Nanobody replacements against an oxidative damage protection protein

The site on this oxidative damage protection protein from Pseudomonadota posed a mixed chemical problem. A proline-rich loop offered rings and exposed backbone, while nearby leucine and charged side chains called for both nonpolar cover and polar partners. All structures and binding outcomes here were predicted, and none was measured.

Target sequence: MHTKIMCQHLGSLQTRFDEPPYPGKIGKVVLQYISQEAWQLWLEEQTKLINENRLSPLEHDDRKQLEQKLIHYLGLAGYLDEIQQK

Starting nanobody: QVQLAETGGGLVQPGGARTLSCAASESISKLYSIGWYRQAPGKPRELVAEIYADGEITYGDSLKGRFTISRDNAANTVNLQMNNLAPEDTALYYCNASLWPNLGLHVYWGQGTQVTVSS

Backbone model:
Amino acid sequence: MHTKIMCQHLGSLQTRFDEPPYPGKIGKVVLQYISQEAWQLWLEEQTKLINENRLSPLEHDDRKQLEQKLIHYLGLAGYLDEIQQK
Amino acid sequence: QVQLAETGGGLVQPGGARTLSCAASESISKLYSIGWYRQAPGKPRELVAEIYADGEITYGDSLKGRFTISRDNAANTVNLQMNNLAPEDTALYYCNASLWPNLGLHVYWGQGTQVTVSS
Repeated sequence: MHTKIMCQHLGSLQTRFDEPPYPGKIGKVVLQYISQEAWQLWLEEQTKLINENRLSPLEHDDRKQLEQKLIHYLGLAGYLDEIQQK
Repeated sequence: QVQLAETGGGLVQPGGARTLSCAASESISKLYSIGWYRQAPGKPRELVAEIYADGEITYGDSLKGRFTISRDNAANTVNLQMNNLAPEDTALYYCNASLWPNLGLHVYWGQGTQVTVSS
């Protein structure tokens, strides 16, 4: 993978995704604005959050909590609002 | 590693209906999510419908209630019922699954099944 994107989380040109790394609208926004390198940092943070808080990502409330943490960590709220307004 | 196999594509006349089926190599009840995306020529891949492990369903914005996703745990399939099809629904339809986000094996795609709506 050699295609670069101006990663909105890291503020520099980094490796882009070819396919969404996460389902739904979050995946669409990540594909468009977030690099593989930033996503890896989020995955490390997600592991910490799951272990520290004993979260079960398959459980509805925990999944929603993790999604909110994801949105905050990568700064996606504005991009998600733009998709909703189309 | 999750393997996904789509079936049910083909040629359909406008106003017609079709059911797509996705068979998974892993128990679909253990997946983080499983669902359908589509990609029309020259357009980005877009969400059609997704079911999460907790049973929540999300539909793509452009479907106007014409599509219904369901899962059959006994058959280990996820089905997409498509009604009132229009030429705009012509696309390659992909089954998609996500497995536990912190495992490094995040998203799996099938090879896709073509649905073509023409008069």

Numbering runs sequentially along each chain rather than following an antibody scheme. Every replacement was made in the nanobody, and each step was compared with the reference, the best design up to that point.

Step 1. The replacements were E50->V and Y52->R in CDR2. Both original residues lay against target P23, and Y52 also met target R63. Predicted affinity fell sharply as a result. No reliable binding geometry emerged, so the explanation is tentative, but the pair may have disturbed the cover over the proline while placing positive charge near the target's arginine.

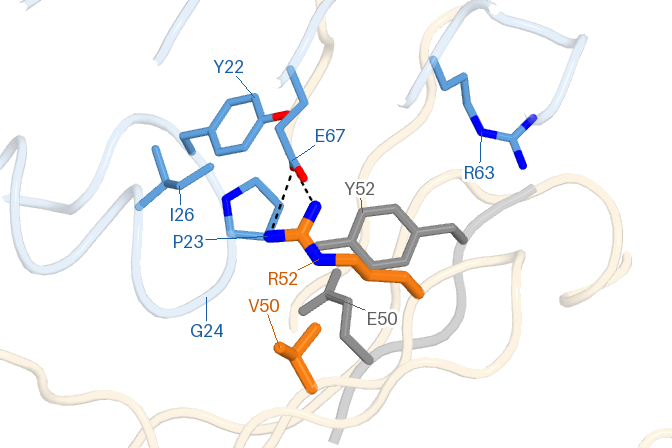
Y52->R and E50->V near target P23 and R63, with old side chains in gray, new ones in orange and target residues in blue. These views use one predicted model apiece and draw its polar contacts as dashes; the discussion ignores those that don't recur across predictions.

Step 2. Y32->S in CDR1 came with E56->P in CDR2. Y32 hydrogen-bonded to target Y22 and touched target P23, P57, L58 and R63, while E56 formed salt bridges with target R63 and K64. Modelled binding dropped steeply, and the nanobody could not be placed with confidence. Losing either a ring that spanned two loops or a charge partner could have been responsible.

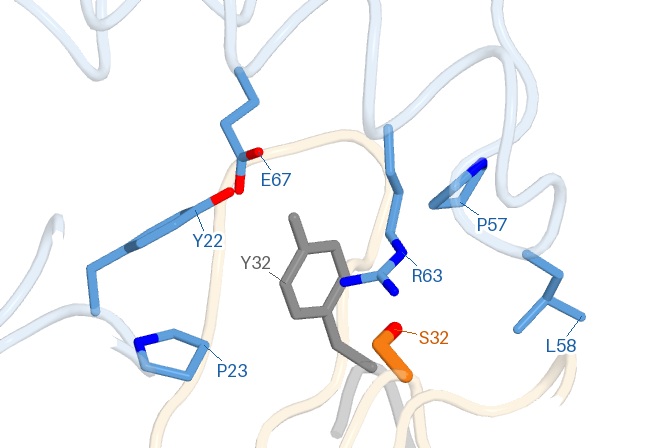
Y32->S beside target Y22, P23, L58 and R63.

Step 3. Y32->H altered the same bridging ring, and D54->E lengthened a CDR2 acid that hydrogen-bonded to target H60 and paired with target R63. The complex was expected to be much less stable, with no dependable arrangement to inspect. Histidine may have been too small and polar for this patch, or the longer acid poorly placed.

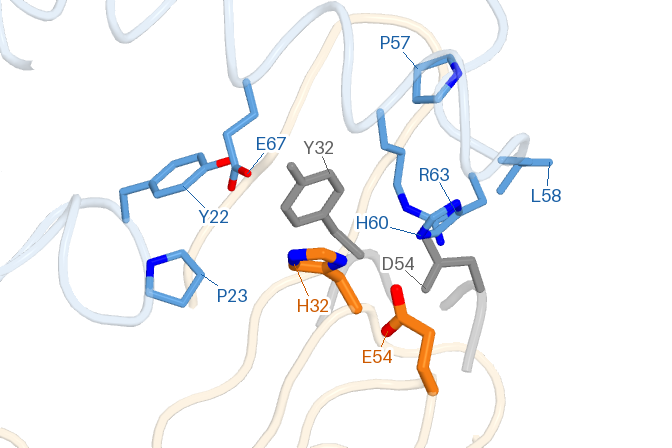
Y32->H and D54->E near target Y22, L58, H60 and R63.

Step 4. S33->R in CDR1 was combined with P101->V in CDR3. The serine only grazed target P23, and the proline had no consistent partner. This variant was set aside as a weaker predicted binder. Its placement was uncertain, although arginine plausibly needed more room than serine had left.

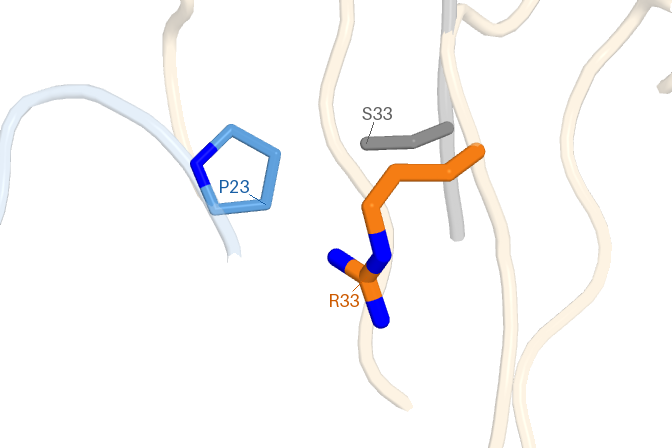
S33->R next to target P23.

Step 5. K30->D reversed a CDR1 charge at the fringe of target L58, and V107->T changed a CDR3 residue resting on target P21. Computed affinity was essentially neither gained nor lost, and the reference stayed. D30 remained marginal and T107 brushed target P20 to Y22, suggesting that both sat at a tolerant edge.

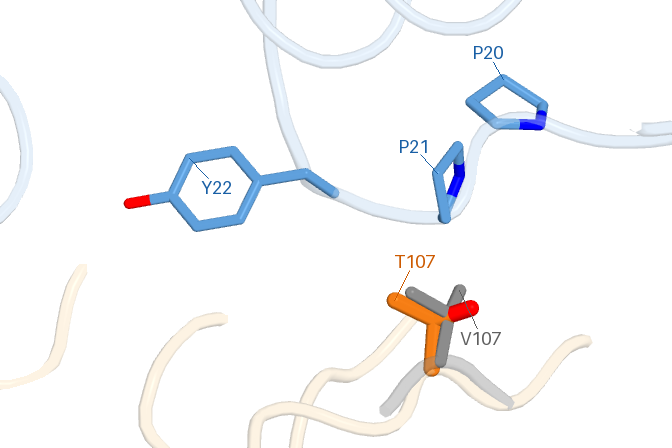
V107->T alongside target P20, P21 and Y22.

Step 6. A53->D changed a CDR2 methyl group lying against target L58, while S98->N enlarged a CDR3 residue just reaching target P23. Predicted binding dropped heavily, and no trustworthy complex was obtained. A carboxylate pressed against leucine would be costly to strip of water, though the asparagine may also have contributed.

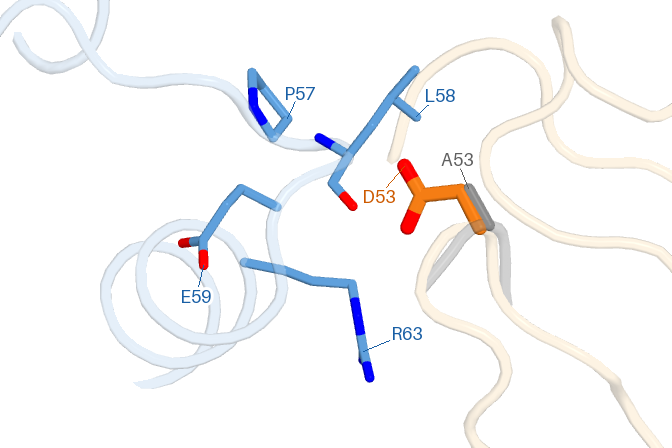
A53->D, with the variant laid onto the earlier design's pose, near target P57, L58 and E59.

Step 7. Y52->F removed the hydroxyl from the ring against target P23 and R63. It came with P101->I and N102->T, at CDR3 positions without lasting contacts. The modelled complex was about as stable as before, so the reference was retained. F52 kept both partners and the other two stayed clear, implying that the hydroxyl added little.

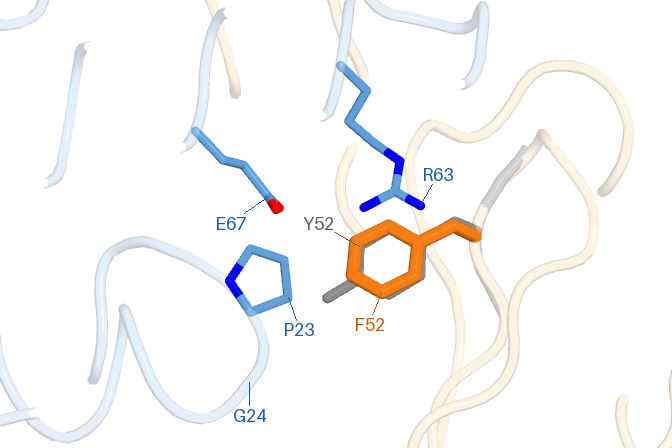
Y52->F between target P23 and R63.

Step 8. T58->E changed a CDR2 residue with no regular partner, and V107->P changed the valine on target P21. The variant was predicted to bind far better and became the reference. E58 lay along target G24 and K25, hydrogen-bonding to the lysine's backbone and pairing with its charge. P107 only skimmed target P20 and P21, and framework W109 lost its packing against target E19. The new polar contacts were an attractive explanation, but proline could also have helped by stiffening CDR3.

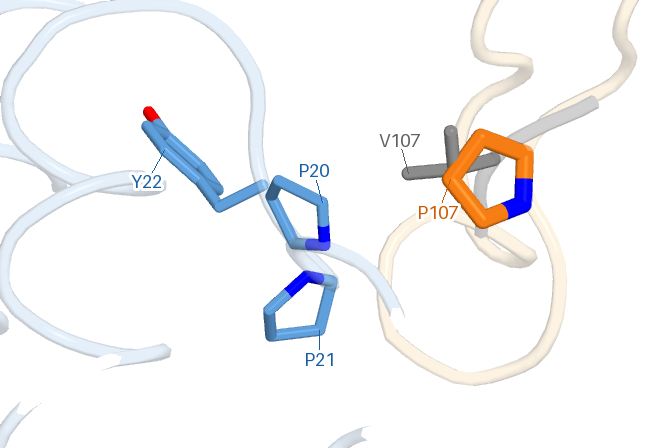
V107->P beside target P20, P21 and Y22.

Step 9. Y32->F, S98->Y and W100->L were made together. Y32 still hydrogen-bonded to target Y22, S98 scarcely reached target P23, and W100 in CDR3 covered target Q46, I50 and P57. Predicted affinity was gained, and all three were carried forward. F32 kept its packing without the hydrogen bond, L100 met target L58, and D54 lost its hydrogen bond to target H60. Y98 lay across target P21 to P23 and hydrogen-bonded to the backbone of target P20 and Y22. Filling that space with a ring seemed the likeliest benefit, although it was not tested alone.

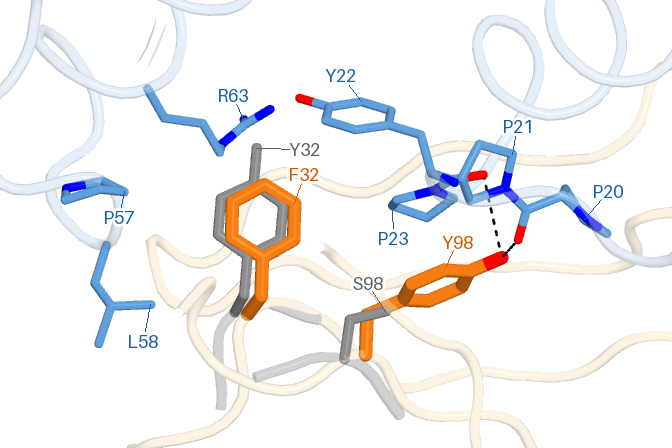
Y32->F and S98->Y against target P20 to P23, L58 and R63.

Step 10. Y59->L changed a CDR2 residue at the margin of target K25, and Y98->F removed the hydroxyl from the ring bonded to the target's loop backbone. Computed binding stayed roughly level, leaving the reference unchanged. F98 preserved the packing but lost the hydrogen bonds, while L59 made a backbone hydrogen bond to target K25 and D54 regained its bond to target H60. The ring probably mattered more than its hydroxyl, unless those gains masked a loss.

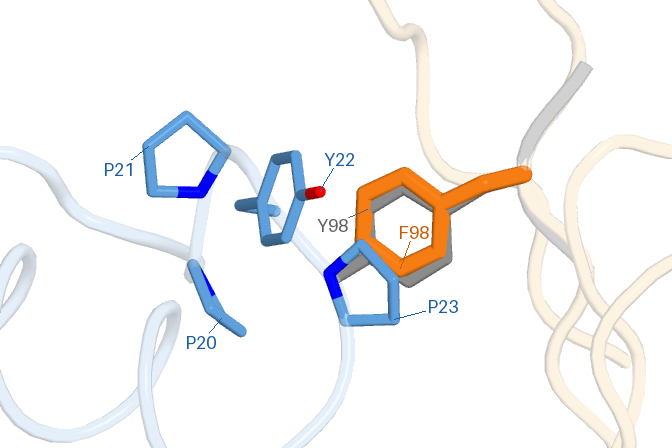
Y98->F over target P20 to P23.

Step 11. F32->L and Y98->I exchanged two rings for aliphatic side chains. Both rings touched target Y22 and P23, with F32 extending to target L58 and R63 and Y98 to target P20 and P21. The predicted complex was far less stable. L32 no longer reached target R63, I98 lost target P21 and the backbone bonds, and framework Y37 lost its bond to target G24. A few contacts formed elsewhere, but hydrophobicity apparently could not substitute for broad, flat faces.

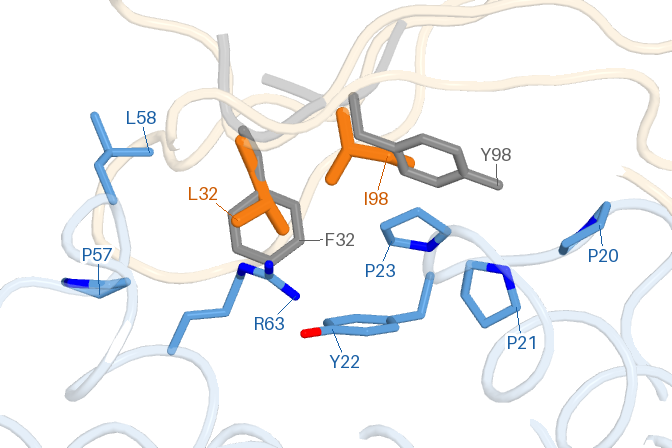
F32->L and Y98->I near target P21, Y22, P23 and R63.

Step 12. Y52->P replaced the ring on target P23 and R63. In CDR3, P101->V changed a residue grazing target Q46, and L103->M one with no stable contact. The variant was predicted to bind worse and was dropped. M103 reached target I50 and made a backbone hydrogen bond to target Q46, while V101 stayed clear. However, P52 hardly met the target, D54 and E56 lost their salt bridges, and D54 approached the like charge of target E59. Proline may have distorted CDR2.

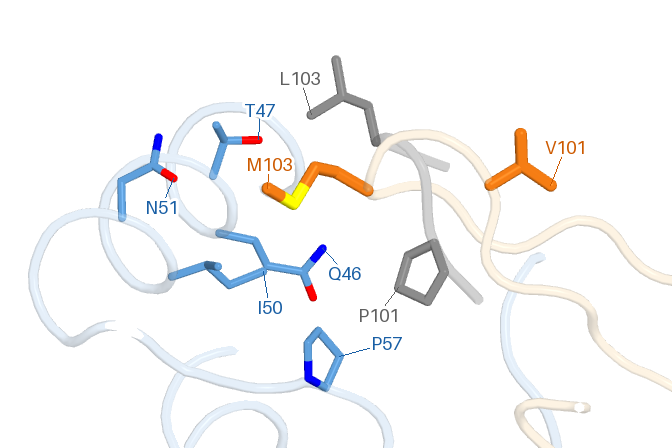
L103->M and P101->V near target Q46, I50 and P57.

Step 13. P101->L and G104->R both lay in CDR3, where the proline lightly touched target Q46 and the glycine had no steady partner. Modelled affinity increased, making this the new reference. R104 hydrogen-bonded to target Q40, whereas L101 made no lasting contact. L103 now engaged target Q46 and I50, L100 moved from target L58 to P57, and Y98 lost its packing on target P21. The loop seemed to have resettled against the helix, through either replacement or both.

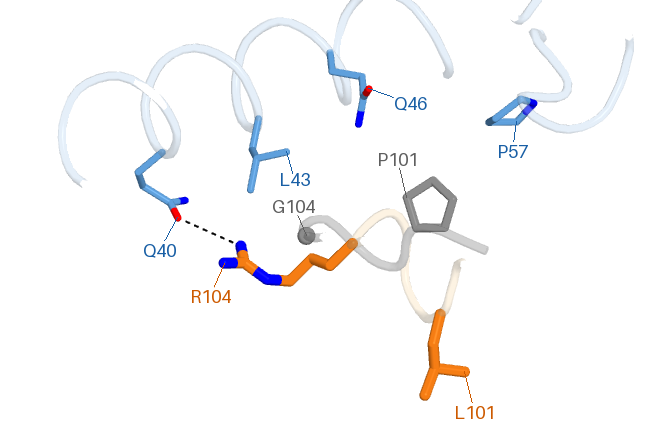
G104->R and P101->L near target Q40, L43 and Q46.

Step 14. Y52->H changed the ring on target P23 and R63. L103->F changed a residue lying against target T47 and I50, with its backbone bonded to target Q46. Predicted binding held about level, and neither was adopted. H52 retained only target R63, and E50 also slipped off target P23. F103 reproduced the leucine's contacts, so the extra bulk apparently bought nothing.

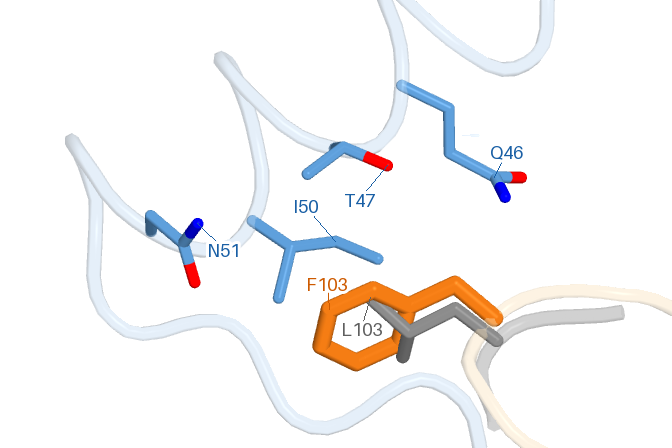
L103->F against target Q46, T47 and I50.

Step 15. Y52->F was tried again at target P23 and R63, now with E58->V. The glutamate lay along target G24 and K25 and bonded to the latter's backbone. The complex was expected to be about as stable, and the reference stood. F52 kept its partners, but V58 lost all regular contact. E58 therefore looked dispensable in this background, which cautioned against crediting it alone for step 8.

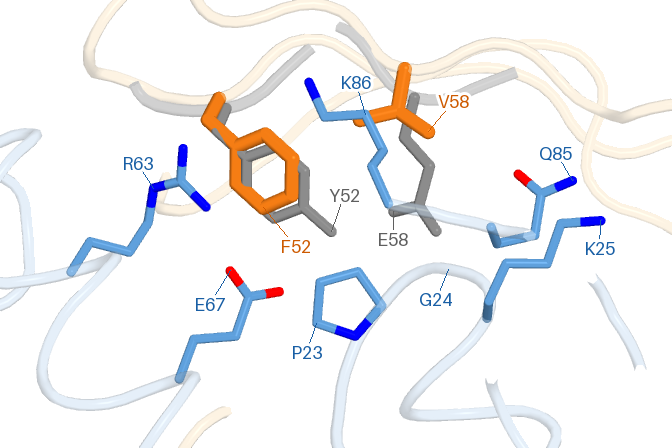
Y52->F and E58->V near target P23, G24, K25 and R63.

Step 16. F32->S replaced the ring spanning target Y22, P23, L58 and R63, and L100->P replaced the leucine on target P57. The variant was rejected for weaker predicted binding. S32 only brushed target L58, P100 made no steady contact, and A53 lost target L58 too. The likely cost was uncovering the nonpolar patch on that loop.

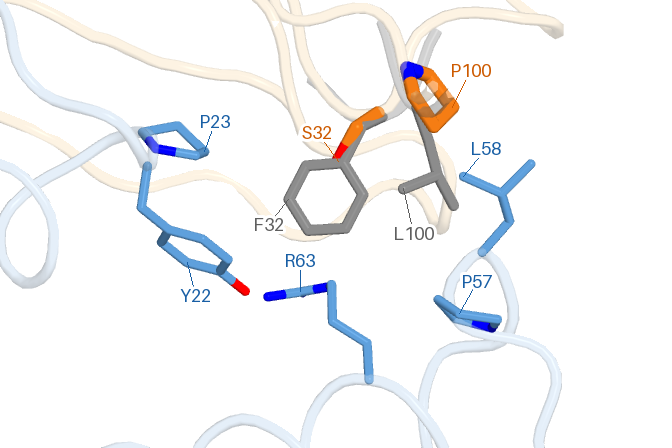
F32->S and L100->P near target Y22, P23, P57 and L58.

Step 17. D54->G removed the acid against target H60 and R63, and L103->D put a charge in place of the leucine on target T47 and I50. Computed affinity changed little, and the reference was kept. Both new residues made only glancing contacts, and E56 lost its hydrogen bond to target H60. The contacts did not explain why these losses were tolerated.

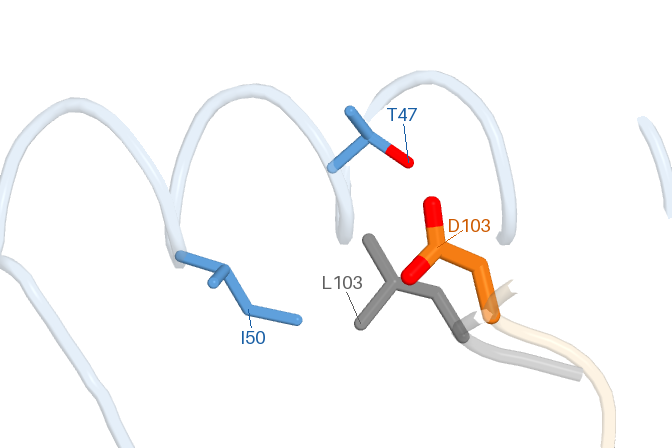
L103->D beside target T47 and I50.

Step 18. Y52->R, L100->K and L105->E introduced charges at residues touching target P23 and R63, target P57, and target Y22, respectively. Predicted binding fell sharply. R52 kept its packing and paired with target E67, but sat close to the like charge of target R63. K100 and E105 made no steady contact, and F32 lost target L58. Repulsion and lost nonpolar cover probably outweighed the new salt bridge.

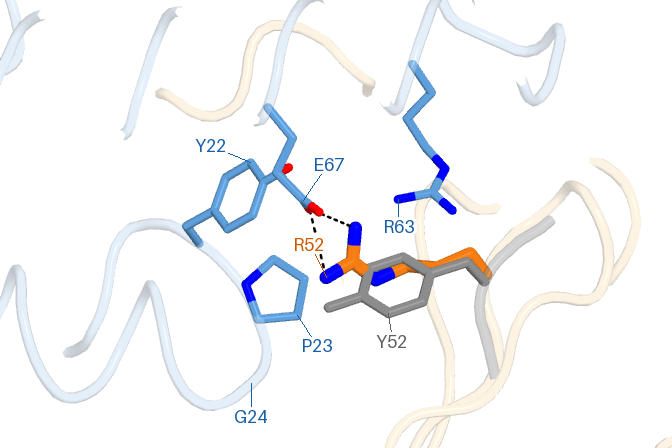
Y52->R among target P23, R63 and E67.

The best design overall came from step 13 and carried Y32->F, T58->E, S98->Y, W100->L, P101->L, G104->R and V107->P. It was predicted to bind far better than the start, with a confidently modelled interface.

Final nanobody: QVQLAETGGGLVQPGGARTLSCAASESISKLFSIGWYRQAPGKPRELVAEIYADGEIEYGDSLKGRFTISRDNAANTVNLQMNNLAPEDTALYYCNAYLLLNLRLHPYWGQGTQVTVSS

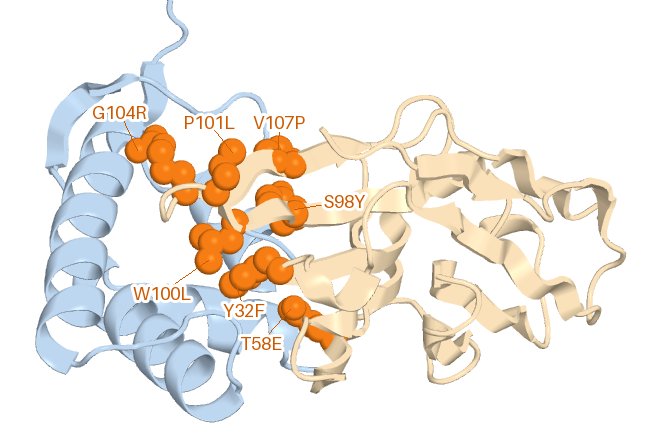
The whole final complex, with the target in pale blue, the nanobody in pale orange and side chains that differ from the start as orange spheres.

The predictions favored, above all, aromatic rings at nanobody positions 32 and 98 against target Y22 and P23, with hydroxyls apparently optional. Position 52 accepted tyrosine, phenylalanine or histidine beside target R63. Nonpolar A53 and L100 covered target L58 and P57, and L105 lay against target Y22. Around this core, the favored design placed acids at 56 and 61 opposite target R63, K64 and K25, and R104 reached target Q40. Positions 54, 58 and 103 made contacts but could give them up in some combinations.

The changes to avoid, with the caveat that each came alongside others, were small or aliphatic residues in place of the two central rings, arginine at 33 or 52, proline at 52, 56 or 100, and charges at 53, 100 or 105, where the target presented nonpolar surface.